Client: The target is a DUF4375 domain-containing protein from Planctomycetaceae.

Target sequence: MSERLEEKTNPLMEAVTSDARWELEDELLVQVLGFTLYGYAFGVGRVIFLMDVEDINASVAGQLAALGVGPKYAQGLVEAAFECFMNEEDQSVHSQLVNIGHSHIASEDLSECVESIFKNTETLREHME

Starting nanobody: DVQLQESGGGLVQAGGSLRLSCAASGSLLNFMAVGWWRQAPGKEREFVARIWIYGSAHLADSVKGRFTISIDSAENTLALQMNRLKPEDTAVYYCFALAKEAYWGQGTQVTVSS

This is the structural model for those sequences.
């Protein structure tokens, strides 16, 4: 079950982490990736593969931890993303990122999803200054 | 339309402590990050501390070990605990929240006398 999900999420993760703009110590980027990845993975896992939510959440937490973030950090992010996704009235920036990822579940080419991760990070970063 | 209001500023002797609070009109958990910036007279606004809502806290090098940032979920307030204050910490302190737009409080004055 999780192996099928990871066959779909691995290309997204590999494209992001091999991009010259990727930096694990950029926490904003890690956050944007995490919420976007969750939306994609939830959609693929739940809608296409009919996986249990617990298995999807465990797979995504494991993928984030494998990047080098702490396991508790990864688990916390996944739990937050799940709650954002389940609350249809949630208009937070986190919910918007989850929805963007989810919108790509039928895409054969994830380059737009990858680009959105970096562009959304820069848009948010500009507001911090 | 988010409103942020700081409190807890004042006059304190060097070496003393203050605790700033920031109240928000909506849930702080809806933001990507919340934090504190400060501006001394004649200087540009500078970063003090930030907490990523579902992530880590970060502090400017000049305040590491002296300041602590936290969120009180029950009170829906962001706090900045400032210890071992120095005259160089004198500034107006602004609460900041990040979503699709940046939101700023009105500021609270902190004055540290030597």

Consultant: Every structure and binding outcome discussed here is a computational prediction, not a measurement.

Client: Numbering sequentially along each chain, the first variant has Y54F, in the nanobody's CDR2 loop. What happens?

Consultant: The starting design has no reliable placement on the target, so Y54 has no assignable contacts. The mutation is predicted to destabilize the complex, and placement stays uncertain. Phenylalanine lacks only tyrosine's hydroxyl, which suggests that this group contributes something.

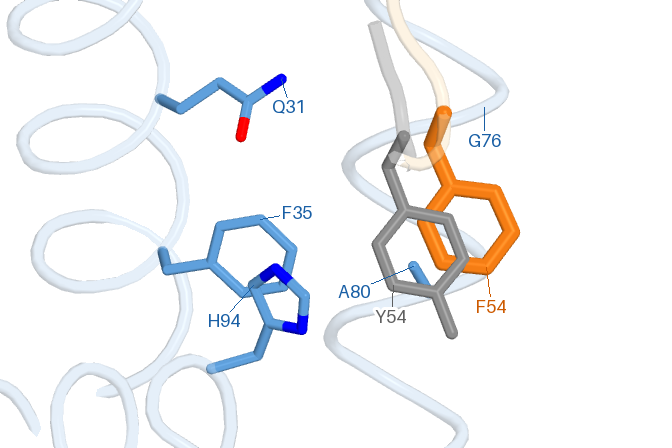
Y54F, with the old side chain in gray, the new one in orange, and target residues Q31, F35, A80 and H94 in blue. These views use one predicted model apiece and draw its polar contacts as dashes; the description keeps to bonds found in a majority of the models.

Client: What about G55S, next door?

Consultant: G55's partners are equally unknown. Serine is predicted to destabilize the complex, again without a dependable pose. Glycine allows backbone angles that other residues find costly, so the loop may need that freedom.

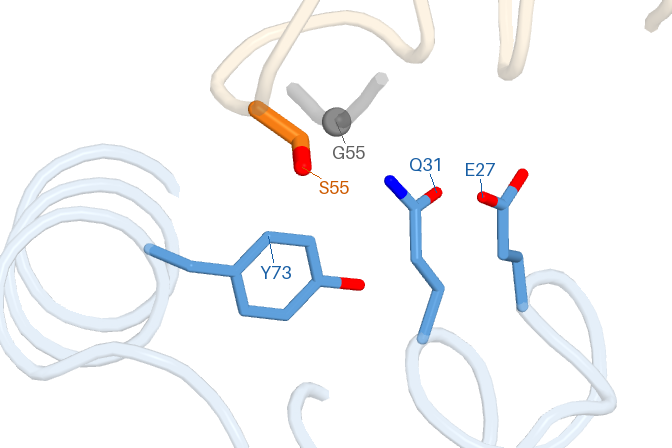
G55S, shown with target residues E27, Q31 and Y73.

Client: How does W52K, also in CDR2, fare?

Consultant: I can't say what the tryptophan touches. The prediction is a less stable complex, with no trustworthy contacts for lysine. A charged group may be unwelcome in place of a largely nonpolar one.

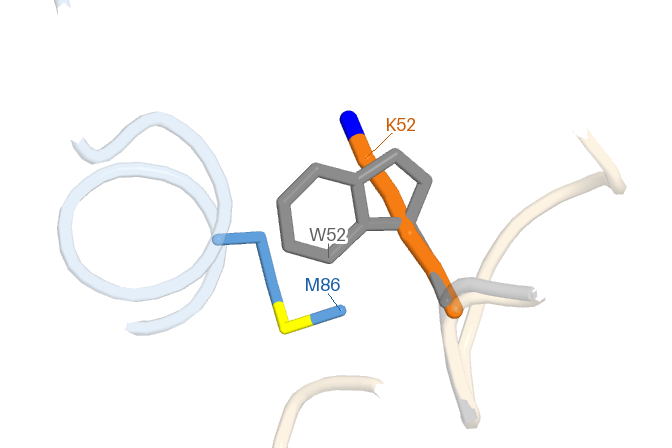
W52K with target residue M86, the old binder overlaid on the new pose.

Client: And N30S, in CDR1?

Consultant: N30 has no defined partner in the starting design. Serine is expected to destabilize the complex and leaves the pose unresolved. Both residues are polar, so asparagine's longer reach or its amide may matter.

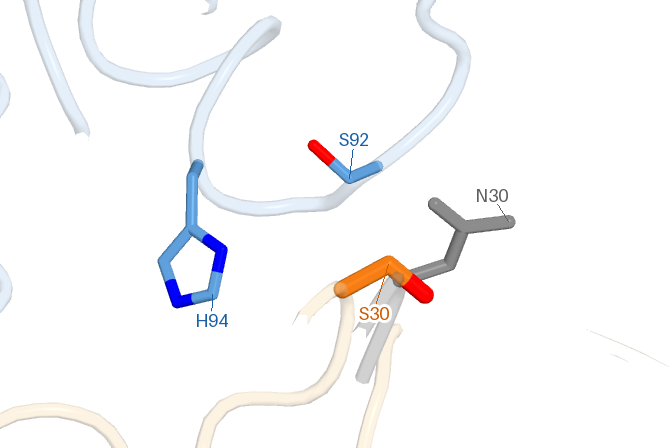
N30S alongside target residues S92 and H94.

Client: M32F puts a ring in the same loop. What follows?

Consultant: Methionine's surroundings are uncertain, and replacing it is predicted to destabilize the complex. There is no firm pose to explain why, but a rigid ring may fit poorly where a flexible hydrophobic chain can adapt.

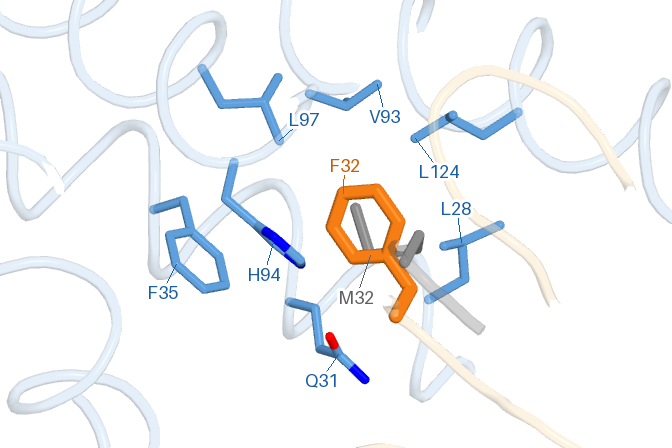
M32F among target residues including L28, Q31, V93, H94 and L124.

Client: Back in CDR2, what does W52E do?

Consultant: It replaces the same unplaced tryptophan, and it too is predicted to destabilize the complex. The pose remains doubtful. Since both charges fare worse, I infer that position 52 prefers a nonpolar side chain.

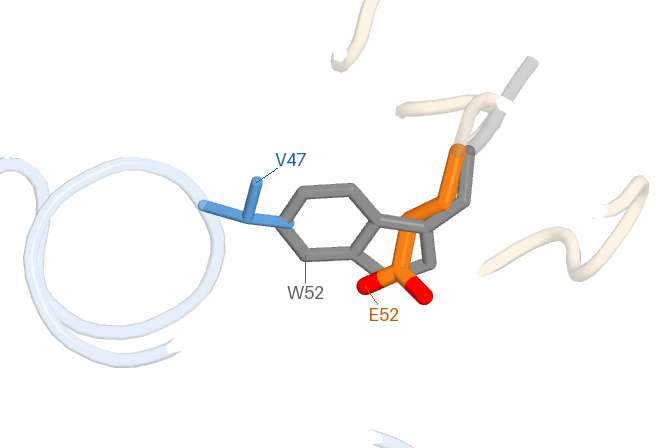
W52E with target residue V47, the old binder superimposed on the new pose.

Client: What about Y54D?

Consultant: Tyrosine's partners are still undefined. The modelled complex is destabilized, and aspartate has no credible contacts. Taken with Y54F, this suggests that neither a ring alone nor polarity alone substitutes for tyrosine.

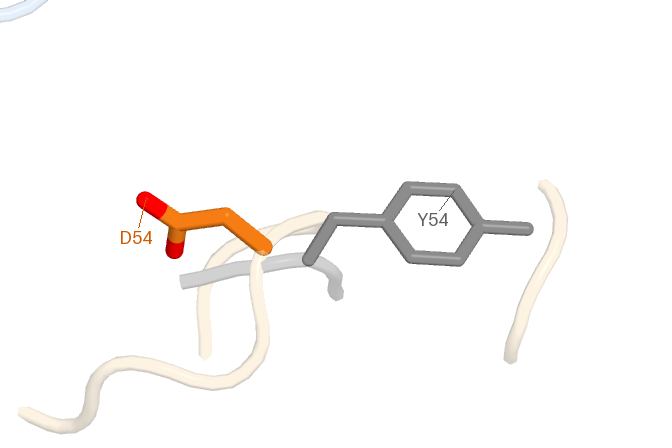
Y54D, with the old binder laid over the new pose and no target residue near enough to draw.

Client: Does E101Q, in CDR3, change anything?

Consultant: E101 has no established contacts. Predicted stability is essentially unchanged, as is the uncertain placement, so the negative charge seems to matter little. The starting sequence remains the working design.

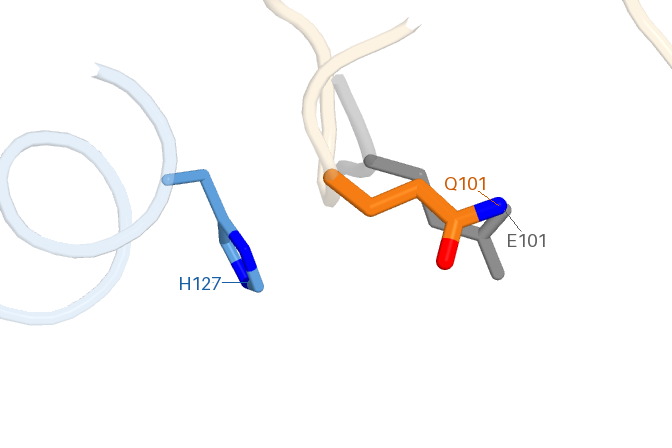
E101Q, shown with target residue H127.

Client: How about H58K, in CDR2?

Consultant: What histidine touches is unclear. Lysine is predicted to destabilize the complex. It swaps a compact ring for a long, positive chain, but without a settled pose the contacts offer no explanation.

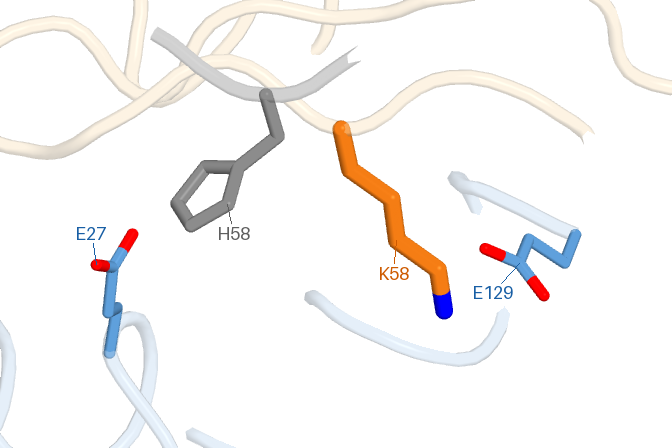
H58K with target residues E27 and E129.

Client: What comes of F31I, in CDR1?

Consultant: F31 cannot be tied to any target residue. A destabilized complex is predicted, with the pose still undetermined. Isoleucine is also hydrophobic, so that property alone appears insufficient here.

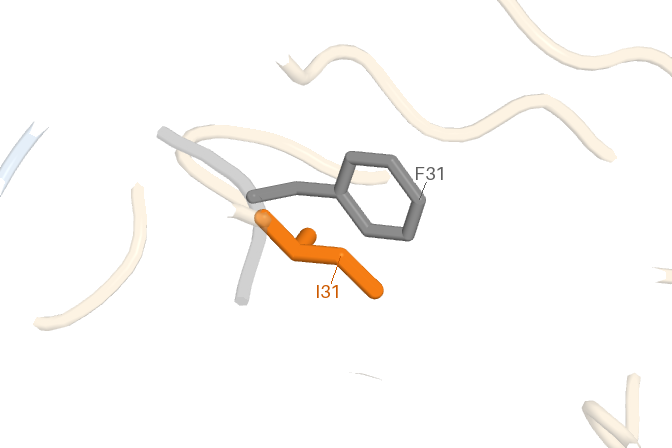
F31I, with no target residue close enough to show.

Client: And S56H, in CDR2?

Consultant: Serine's contacts are unresolved in the working design. Histidine is expected to destabilize the complex and brings no clearer placement. Its ring may be too bulky for this part of the loop.

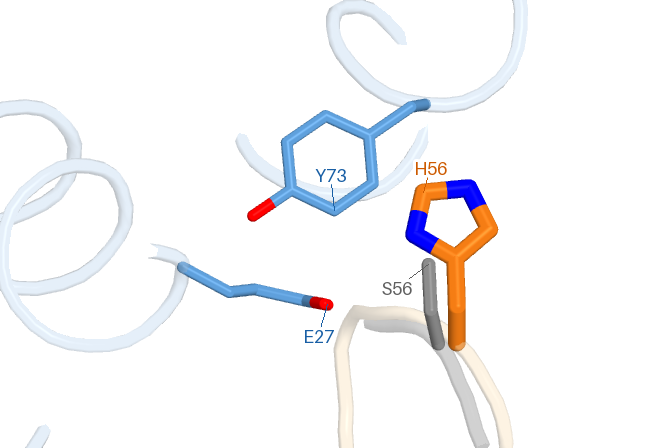
S56H alongside target residues E27 and Y73.

Client: What if the mutation is S56E instead?

Consultant: Starting from the same unplaced serine, this variant is also predicted to destabilize the complex. No reliable contacts emerge, but two larger replacements faring worse hints that a small side chain with a hydroxyl suits the position.

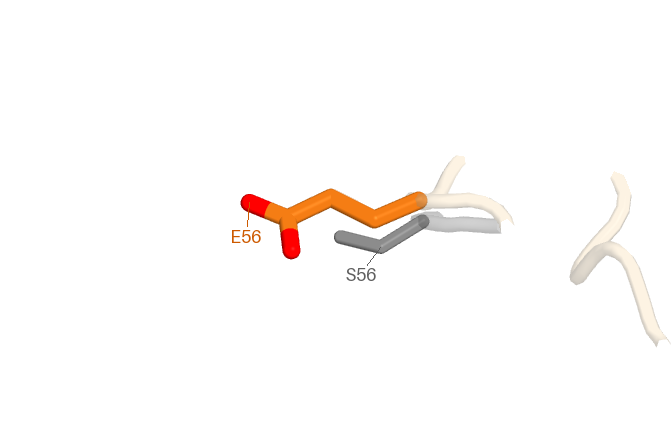
S56E, with the old binder overlaid on the new pose and no target residue within drawing range.

Client: F31Y keeps the aromatic ring in CDR1. How does it compare?

Consultant: Phenylalanine's partners remain unknown. Adding the hydroxyl destabilizes the predicted complex, whose arrangement stays ambiguous. Together with F31I, that may mean phenylalanine's particular shape and nonpolar character support the loop.

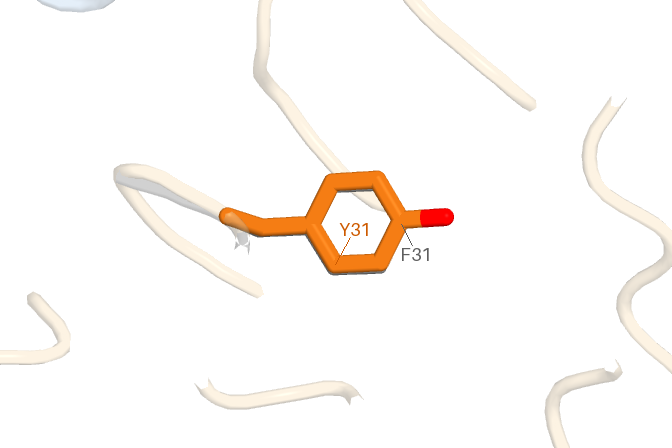
F31Y, with the old binder superimposed on the new pose and no target residue near enough to appear.

Client: What does R50K do, at the start of CDR2?

Consultant: I can't assign contacts to the arginine. Although lysine keeps the charge, it is predicted to destabilize the complex, and the pose is still unreliable. Arginine's broad, flat end group may be what counts. The working design is still the starting sequence.

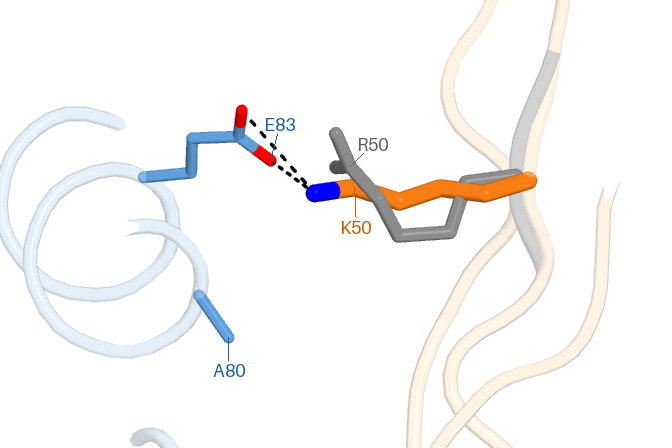
R50K with target residues A80 and E83, the old binder laid over the new pose.

Client: What about K100F, in CDR3?

Consultant: K100 likewise has no dependable contacts. This mutation is predicted to stabilize the complex greatly, and the variant becomes the working design. The nanobody now takes a well-defined position. Its F100 rests against target residues V93, Q96, N120, T123 and L124, and its backbone hydrogen-bonds to the target's H127.

Those five residues lie in two helical stretches. The likely explanation is that a phenyl ring covers the nonpolar surface around the valine and leucine, where burying lysine's charge would be costly.

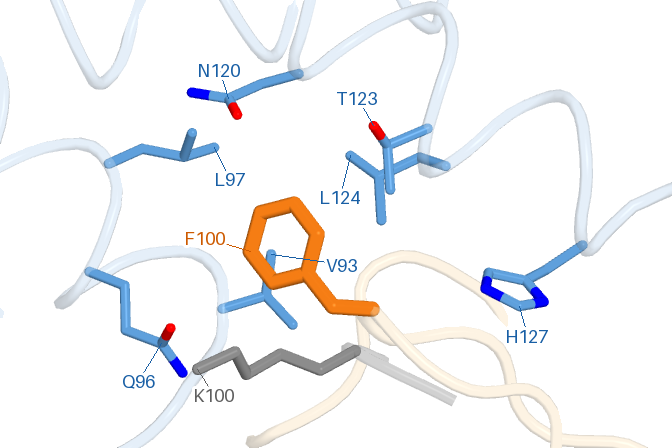
K100F among target residues V93, Q96, N120, T123, L124 and H127.

Client: With F100 in place, what does L98V do in the same loop?

Consultant: The nanobody's L98 touches target residues L124, H127 and M128. Valine leaves the predicted stability about the same, so the working design keeps leucine. The shorter side chain still meets H127 and M128 but no longer reaches L124, suggesting that this particular contact adds little.

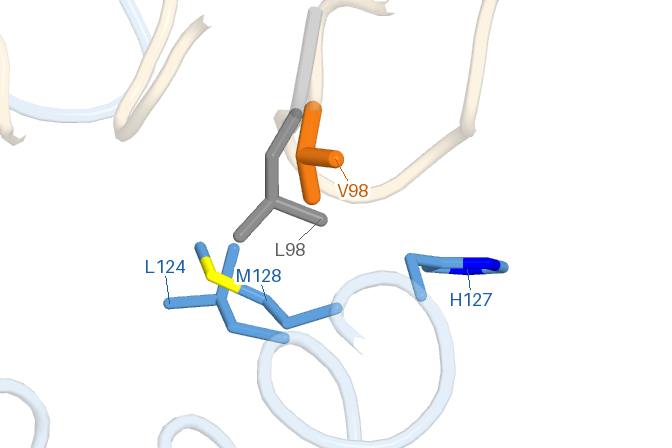
L98V with target residues L124, H127 and M128.

Client: And L98R?

Consultant: Leucine again starts against the target's L124, H127 and M128. Arginine is predicted to stabilize the complex and joins F100 in the working design. It keeps contact with L124 and M128, gives up H127, and hydrogen-bonds to the backbone of the target's E126.

Other nanobody residues adjust. A33 now meets the target's M128, while framework residue W37 lies against the target's H127 and hydrogen-bonds to its backbone. F100 loses its contact with T123 and its backbone bond to H127, and the nanobody's A102 also parts from H127.

Arginine probably suits this spot, where a target helix gives way to a loop, because its hydrocarbon stem can pack while its tip reaches a backbone carbonyl. The surrounding rearrangement may contribute too.

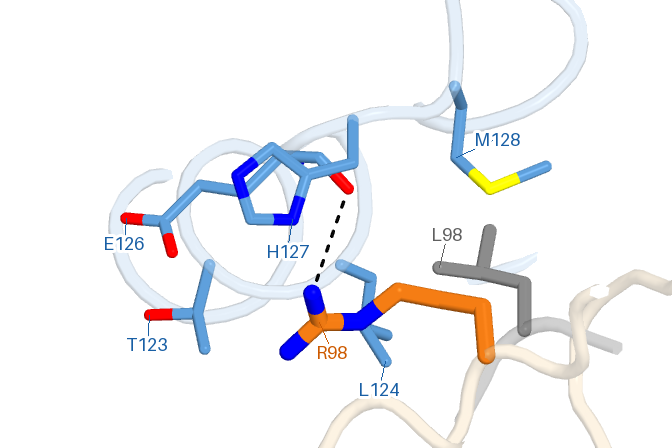
L98R, shown with target residues T123, L124, E126, H127 and M128.

Client: What happens with W52L, in CDR2?

Consultant: In the working design, W52 sits against target residues E27, L28 and M128. Leucine is predicted to stabilize the complex by a large margin and is carried forward. It touches the same three residues, while the nanobody's F96 loses contact with M128, so the contacts alone don't explain the gain.

A smaller hydrophobic side chain may fit more comfortably beside L28 and M128. That would agree with the poorer predictions for lysine and glutamate here, although those variants lack the CDR3 mutations.

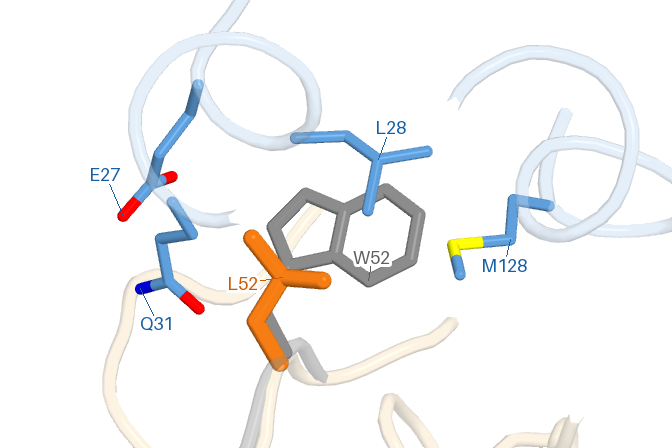
W52L alongside target residues E27, L28, Q31 and M128.

Client: Which design ranks highest overall?

Consultant: The one combining K100F, L98R and W52L. Its complex is predicted to be far more stable than the starting design's, and its interface is modelled with confidence.

Final sequence: DVQLQESGGGLVQAGGSLRLSCAASGSLLNFMAVGWWRQAPGKEREFVARILIYGSAHLADSVKGRFTISIDSAENTLALQMNRLKPEDTAVYYCFARAFEAYWGQGTQVTVSS

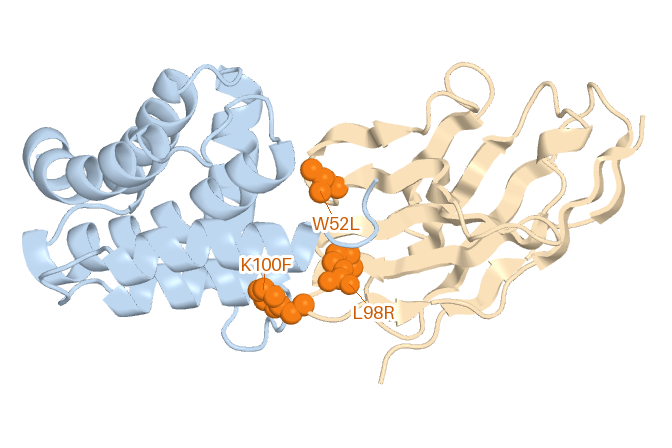
The whole final complex, with the target in pale blue, the nanobody in pale orange and the side chains changed by W52L, L98R and K100F as orange spheres.

Client: So what does this target want from a binder?

Consultant: The predictions favor nonpolar packing against its helices, with hydrogen bonds around that packing. In CDR3, they favor phenylalanine at 100, against the target's V93, Q96, N120 and L124. They also favor arginine at 98, which in the final model touches the target's L124 and M128 and bonds to the backbones of T123 and E126. In CDR2, position 52 does best with a medium-sized hydrophobic residue, leucine.

Several unchanged nanobody residues also carry the modelled interface. Flexible M32 spans target residues L28, Q31, V93, H94, L124 and M128, and N30 pairs its backbone with that of the target's V93. Y54 lies against the target's F35, A80 and H94, while little S56 hydrogen-bonds to its E27. The target's loop from H127 to E129 meets R50, F96 and framework residues W37, F47 and W104, so the nanobody's binding surface extends beyond its CDRs.

The predictions disfavor charge at 52, lysine at 100 or 58, bulkier residues at 56, a phenyl ring at 32 and serine in place of G55. They also argue for keeping N30, F31, R50 and Y54, where even conservative mutations fare worse. Most of these cautions come from variants with uncertain poses, so their structural reasons remain tentative.